User: The target is an HNH domain-containing protein: MQPNNTNTYGNPWSLETRIAVWQKAKKIEGTNPNFVRLDAYGAVIEWKRFGKNSPNGTGWYIEHIVPISQGGTDSINNLHAVQWIPTESDEIEKVQEITRF

The starting design is a 69-residue minibinder: MLKKLKEEAKEAYRELLKQVAKYYKEASKGGPGAEEAEKKFYIMVFLARVVYRLIRILKRLIEEEEKRQ

Structure prediction before any mutation:
């Protein structure tokens, strides 16, 4: 499942929100924290690659901690950064369907 | 055994992050060698992600083993 990277209204995230979410991300010792940090799951993200989806890159998006479908809001407390790569979950699910036993 | 492997993976992750920082700084300086440093940066980023995912798997397996006590 690929993320939409949009707020509860389906709109792109504002610069203010992107900055606020970025500031929540963990710093990496020895780097400039304005340009590179760790996402919520320990993966490396780069500020300039917001919204970039690549398999071996440092792209990232903003994820709702409580999903919109479950009443999650756009409050900064409900948002964190996540590295954006194609997930294998969609492909794994399809393979499992084909090889069911 | 799983706990020892998890601690070894954590140490590897910390070292990979040091390499991430090293190549990030080298690439950021520009000039000769910056392109090669950038390639190495992304290699270290990839390896760090893989090791971090391994650590999370090991944590889950250890927790499952302890529940079966």
């Amino acid at each position: 499942m690929q993320p939409n990277n949009t707020n509860t209204y389906g709109n792109p995230w504002s610069l203010e929100t992107r900055i606020a979410v970025w500031q929540k991300a963990k710093k990496i010792e020895g780097t400039n924290p304005n340009f590179v940090r760790l996402d919520a799951y320990g993966a490396v993200i780069e500020w300039k690659r917001f919204g970039k989806n690549s398999p071996n890159g440092t792209g990232w998006y903003i994820e709702h901690i409580v999903p919109i479908s479950q009443g999650g809001t756009d409050s900064i407390n409900n948002l964190h950064a996540v590295q954006w790569i194609p997930t294998e979950s969609d492909e794994i699910e399809k393979v499992q369907e084909i090889t069911r036993f | 055994m799983l706990k020892k492997l998890k601690e070894e993976a954590k140490e590897a992750y910390r070292e990979l992050l040091k390499q991430v920082a090293k190549y990030y700084k080298e690439a950021s300086k520009g000039g000769p060698g910056a392109e090669e440093a950038e390639k190495k940066f992304y290699i270290m980023v990839f390896l760090a992600r893989v090791v971090y995912r391994l650590i999370r798997i090991l944590k889950r397996l250890i927790e499952e083993e302890e529940k079966r006590q």

Where do they meet?

Advisor: Every structure and binding outcome here is predicted by computation, not measured. The site spans target strands carrying Val36, Leu38, Gly42, Val44, Glu46 and Gln83, plus nearby loops.

On binder helix 1, Tyr13 hydrogen-bonds to the target's Gly42 backbone, while Leu17, Ala21 and Tyr24 rest against target Leu38, Gly30 and the Thr31/Val36 pair, respectively. On helix 2, Tyr42 hydrogen-bonds to target Glu46, and Arg49 to target Gln83 and the Pro55 backbone. Binder Phe41, Val45 and Tyr52 add packing. Each round builds on the best design so far, called the reference.

User: What do Y13A and Y24V do to the strength of the complex?

Advisor: They are predicted to weaken it greatly. No reliable pose emerges. Both helix 1 rings disappear, along with a hydrogen-bonding hydroxyl, so neither change can be blamed alone.

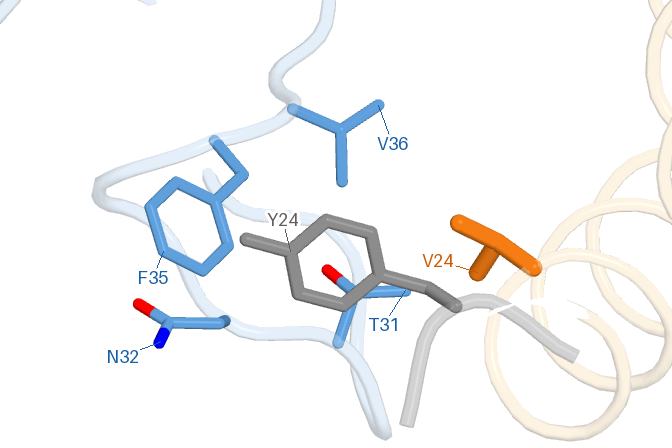
Y24V, with the old side chain gray, the new one orange, and target Thr31, Asn32, Phe35 and Val36 blue. Dashes in these pictures mark polar contacts in a single prediction; the text counts only contacts that most of the models share.

User: How does binding shift, if at all, with R53I?

Advisor: It shifts downward in the prediction. Arg53 on helix 2 grazes target Ile85, whereas isoleucine finds no lasting partner. Binder Tyr42 also loses contact with target Gly57.

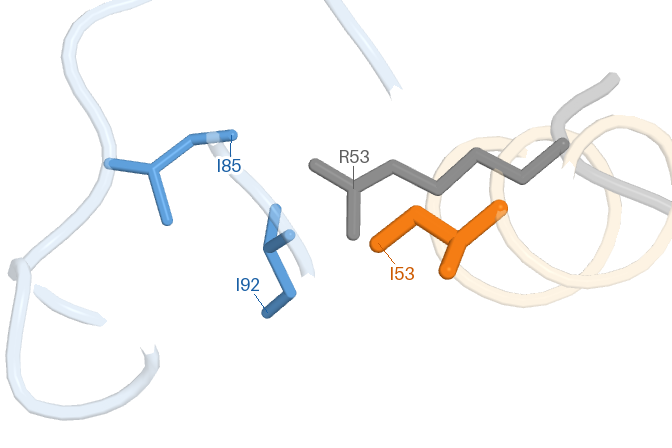
R53I with target Ile85 and Ile92.

User: In what direction, if any, do Y52F and R53L move binding?

Advisor: Downward, as modelled. Phe52 keeps tyrosine's contacts with target Tyr41 and Gly42, while Leu53 meets target Glu91. An acidic neighbour plausibly suits leucine poorly, though the lost hydroxyl could also matter.

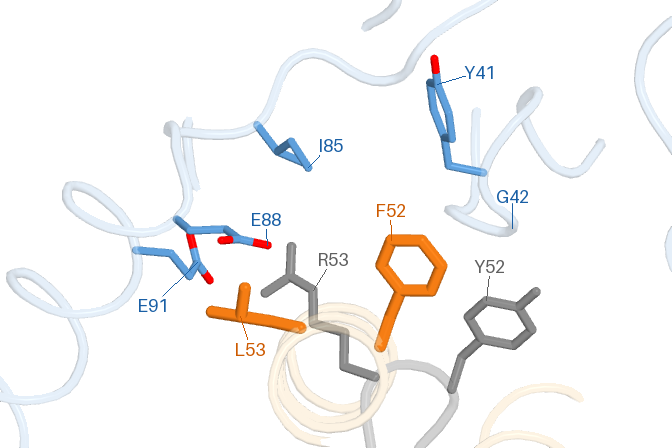
Y52F and R53L with target Tyr41, Gly42, Ile85 and Glu91.

User: With R14A and V45A, would the binder hold on more firmly?

Advisor: Yes, a firmer hold is predicted, and this becomes the reference. Position 14 has no stable target contact before or after. Ala45 gives up target Thr58 but keeps Val44, which binder Val20 and Phe41 now also reach, and binder Tyr42 settles against target Glu46. The smaller side chain may let both helices sit closer, although neither change is tested alone.

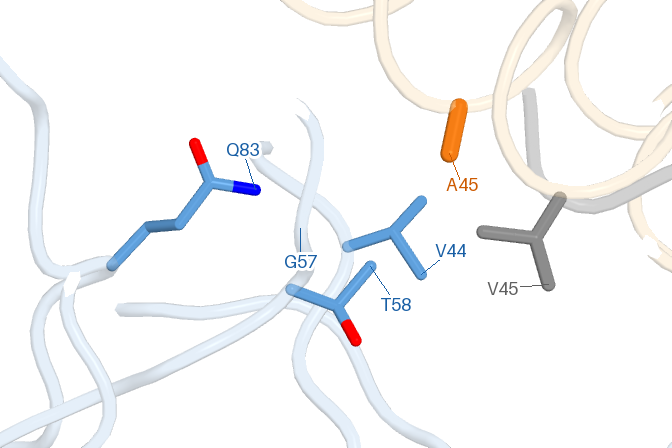
V45A with target Val44, Gly57, Thr58 and Gln83.

User: Do Y13F and Y24Q reduce binding?

Advisor: Yes, they reduce predicted binding. Lacking a hydroxyl, Phe13 loses the hydrogen bond and only brushes target Gly42. Gln24 retains target Val36 but loses Thr31. Either loss could contribute.

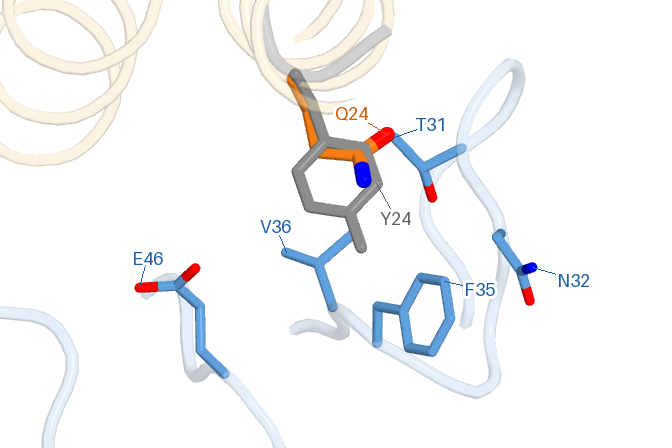
Y24Q with target Thr31, Asn32, Phe35 and Val36.

User: Do I43V and F46L weaken the interaction?

Advisor: No, the computed interaction is essentially unaffected, so the reference stands. Neither original helix 2 residue holds a steady contact here. Val43 skims target Ile98 and Leu46 lies against target Lys94 and Ile98, but binder Arg49 leaves target Ile85, perhaps offsetting that.

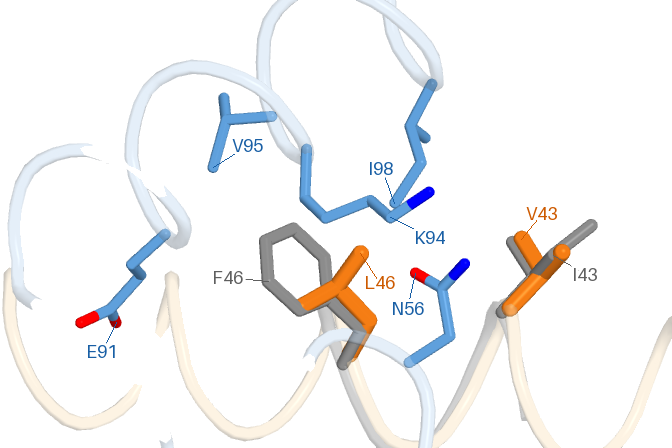
I43V and F46L with target Lys94, Val95 and Ile98.

User: What do Y42S and Y52E do to the strength of the complex?

Advisor: They weaken it sharply in the prediction. Tyr42's hydrogen bond to target Glu46 and its packing there and at Thr58 give way to a serine bond with the target's Asn56 backbone. Glu52 still meets target Tyr41 and Gly42, and binder Phe41 gains target Thr58. The cost may come from losing Tyr42's contacts, adding a charge, or both.

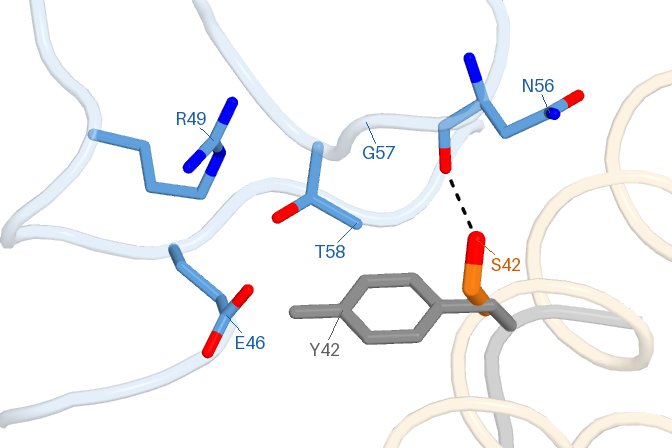
Y42S with target Glu46, Asn56 and Thr58.

User: How does binding shift, if at all, with A45L and R56K?

Advisor: Predicted binding shifts far downward, with no dependable pose. Ala45 sits against target Val44, while Arg56 only grazes target Tyr41, so crowding by leucine seems the likelier cause.

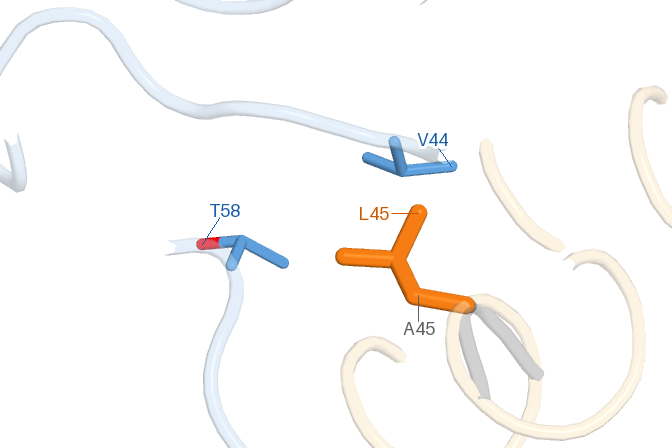
A45L laid onto the earlier design's pose, with target Val44 and Thr58.

User: In what direction, if any, do Y24W and K25Q move binding?

Advisor: Upward, as computed, making this the reference. Trp24 keeps target Thr31 and Val36 and extends to Asn32 and Phe35, as its broader ring might allow. Where Lys25 just brushes target Gly30, Gln25 hydrogen-bonds to that backbone. Both changes may help.

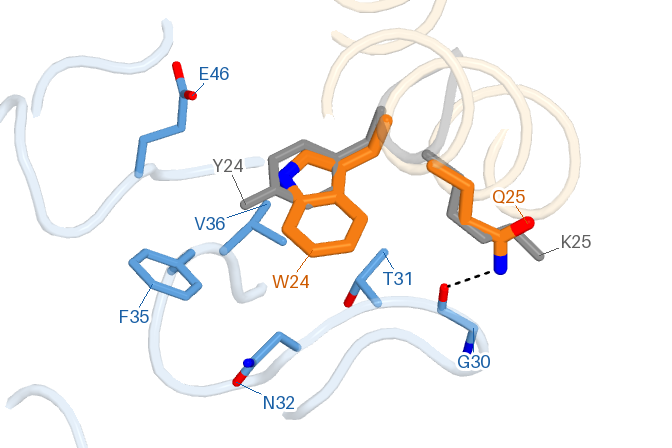
Y24W and K25Q with target Gly30, Thr31, Asn32, Phe35 and Val36.

User: With W24Y and A45Q, would the binder hold on more firmly?

Advisor: No, much less firmly in the prediction. Tyr24 loses target Asn32 and Phe35 but reaches Val44 and hydrogen-bonds to Glu46, while Gln45 bonds to target Gln83. The binder moves: its Tyr13 loses the bond to target Gly42, its Leu17 leaves target Leu38 for Gly42 and Ala43, and its Val20 leaves target Val44. New hydrogen bonds apparently cannot repay that displacement.

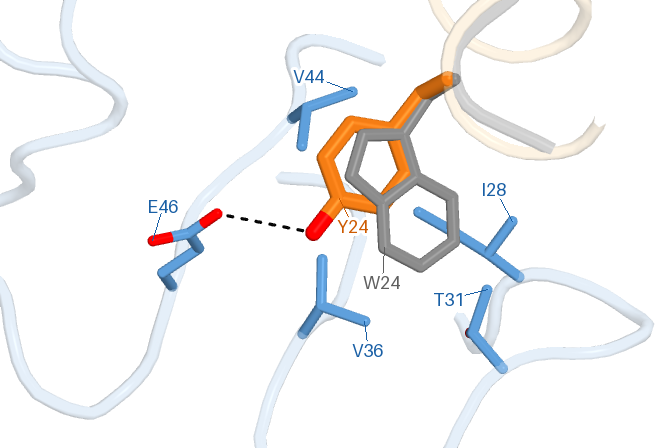
W24Y, the old binder laid onto the new pose, with target Thr31, Val36, Val44 and Glu46.

User: Do A45F and L47G reduce binding?

Advisor: Yes, modelled binding falls steeply, and no trustworthy pose remains. Phenylalanine probably overfills alanine's space beside target Val44. Binder Leu47 has no regular target partner, but glycine there could destabilize helix 2.

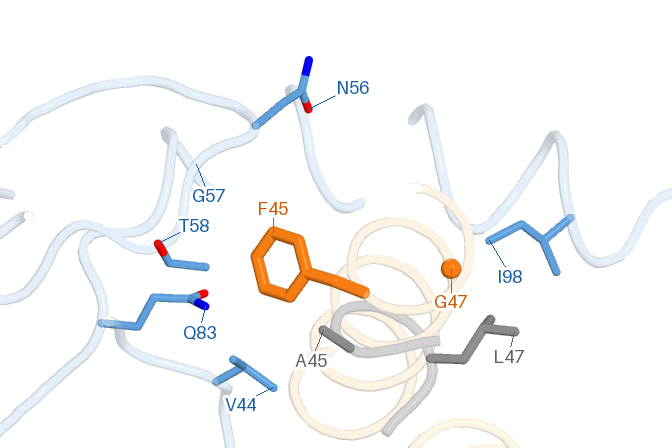
A45F and L47G with target Val44, Thr58, Gln83 and Ile98.

User: Do V20A and F46W weaken the interaction?

Advisor: Yes, they are predicted to weaken it. Ala20 falls short of target Val44. In this reference Phe46 lies against target Lys94, Val95 and Ile98, contacts that tryptophan fails to keep, and binder Phe41 loses target Val36. Thinner hydrophobic packing is a plausible cause.

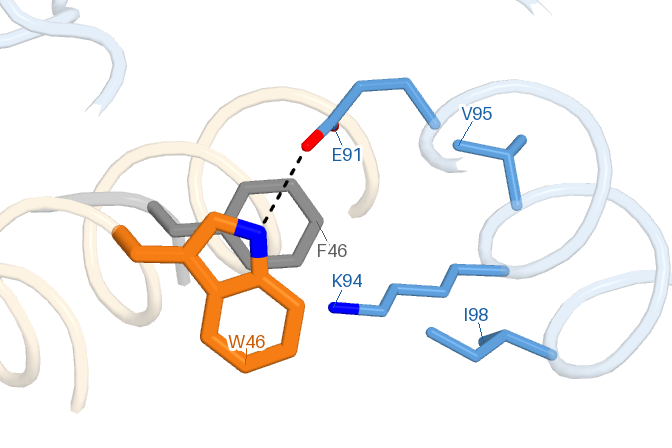
F46W with target Glu91, Lys94, Val95 and Ile98.

User: What does Y13H do to the strength of the complex?

Advisor: It weakens the modelled complex. Histidine preserves the hydrogen bond to the target's Gly42 backbone, so the contacts leave this drop unexplained.

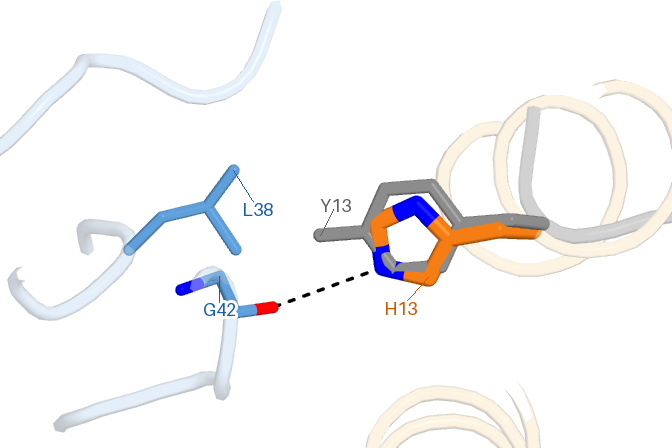
Y13H with target Leu38 and Gly42.

User: How does binding shift, if at all, with R56V?

Advisor: Predicted binding doesn't shift appreciably, and arginine stays. Neither side chain engages the target consistently from this helix 2 position.

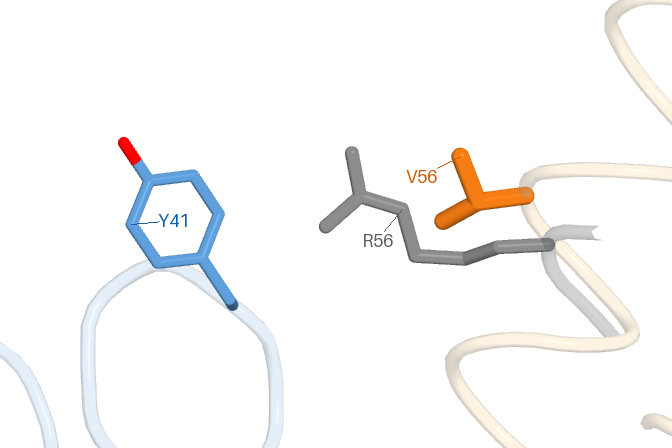
R56V with target Tyr41.

User: In what direction, if any, does Q25R move binding?

Advisor: It is expected to stay about level, so Gln25 remains. Arginine makes the same hydrogen bond to the target's Gly30 backbone, suggesting that either can serve.

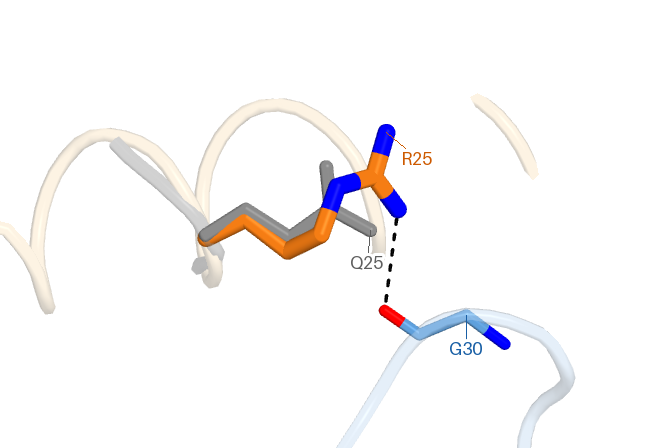
Q25R with target Gly30.

User: With Y13N, would the binder hold on more firmly?

Advisor: No, a looser hold is predicted. Asparagine loses the bond to target Gly42 and finds no stable substitute, probably because it is too short.

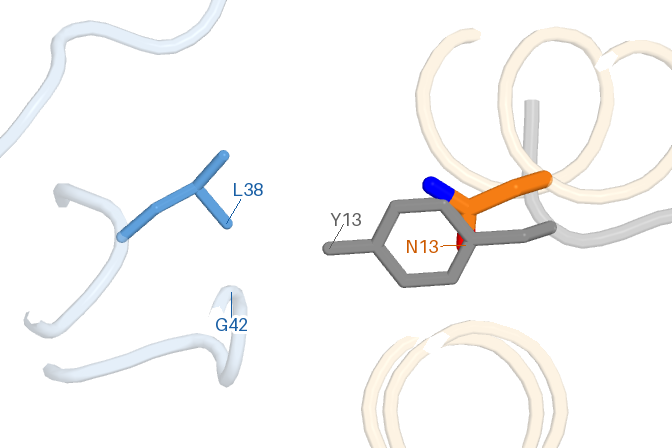
Y13N with target Leu38 and Gly42.

User: Does Y52A reduce binding?

Advisor: No, it increases predicted binding and gives a new reference. Tyr52 rests against target Tyr41 and Gly42, whereas alanine hardly reaches them. Less contact doesn't itself explain a gain, though removing the ring might let neighbouring residues settle better.

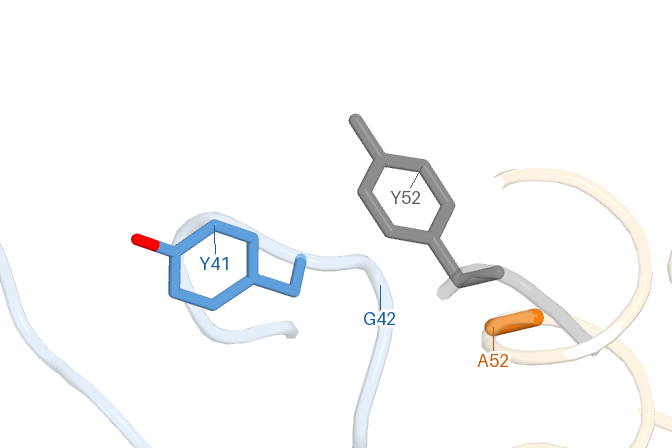
Y52A with target Tyr41 and Gly42.

User: Do Y13K and R56V weaken the interaction?

Advisor: Yes, the computed interaction weakens. Lys13 both touches and hydrogen-bonds to target Gly42, as tyrosine does, and Val56 keeps the contact that Arg56 now makes with target Tyr41. The contacts offer no explanation. Earlier rounds point toward position 13, but R56V is tested alone only in an older reference.

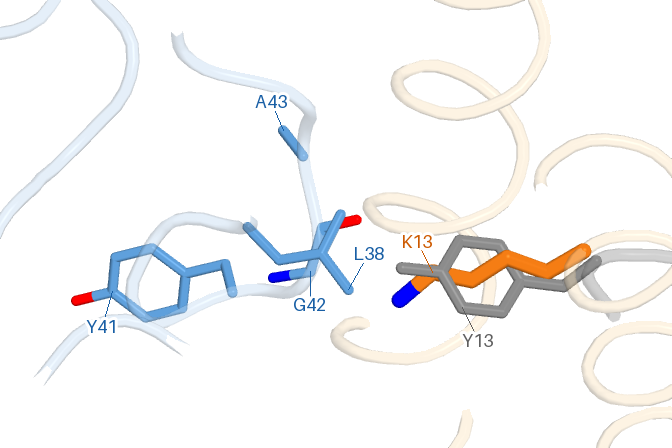
Y13K with target Leu38, Tyr41, Gly42 and Ala43.

User: What do F41N and Y42L do to the strength of the complex?

Advisor: They are predicted to weaken it severely, leaving the pose uncertain. In the reference, Phe41 covers target Val36, Val44 and Glu46, while Tyr42 bonds to target Glu46 and leans on Thr58. Asparagine is likely a poor match for the valines, and leucine's side chain cannot hydrogen-bond.

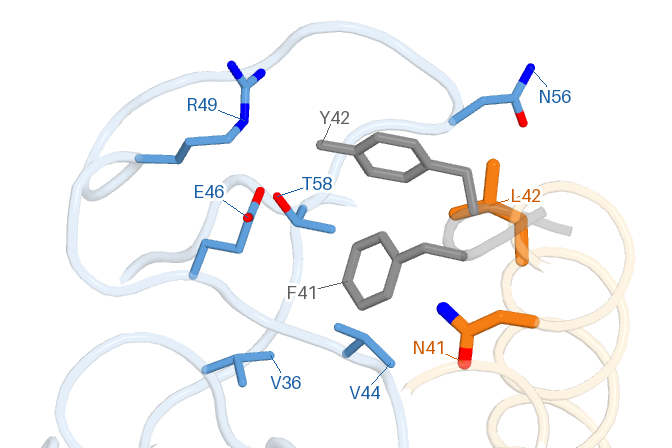
F41N and Y42L with target Val36, Val44, Glu46 and Thr58.

User: Which design comes out best overall?

Advisor: The one carrying R14A, Y24W, K25Q, V45A and Y52A. It is predicted to bind far better than the start, with a confidently modelled interface.

Its sequence is: MLKKLKEEAKEAYAELLKQVAKYWQEASKGGPGAEEAEKKFYIMAFLARVVARLIRILKRLIEEEEKRQ

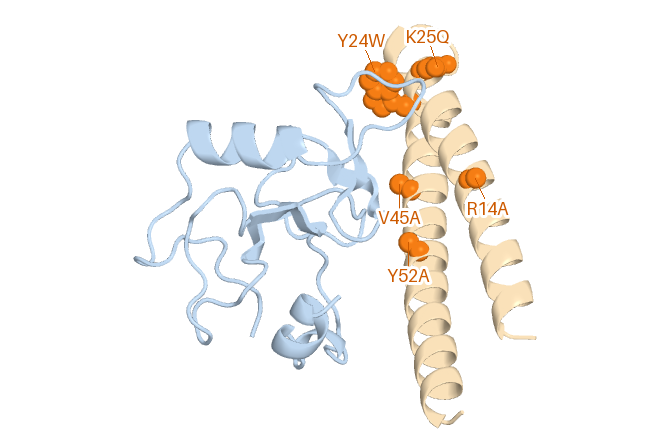
The whole final complex, with the target pale blue, the binder pale orange, and side chains that differ from the start as orange spheres.

User: What does this target want from a binder?

Advisor: The predictions favor hydrophobic cover for target Val36, Leu38 and Val44, supplied by binder Leu17, Val20, Trp24, Phe41 and Ala45, with the broad tryptophan also reaching the adjoining loop. Hydrogen bonds surround that patch: binder Tyr13 to the target's Gly42 backbone, glutamine or arginine at 25 to its Gly30 backbone, Tyr42 to its Glu46, and Arg49 to its Gln83.

They also favor alanine at binder positions 45 and 52, although only the latter is tested alone. They disfavor replacing Tyr13, even with residues that keep its hydrogen bond, and putting a branched hydrophobic residue in place of Arg53. Paired changes further suggest avoiding bulk at 45 and keeping the aromatic rings at 24, 41 and 42.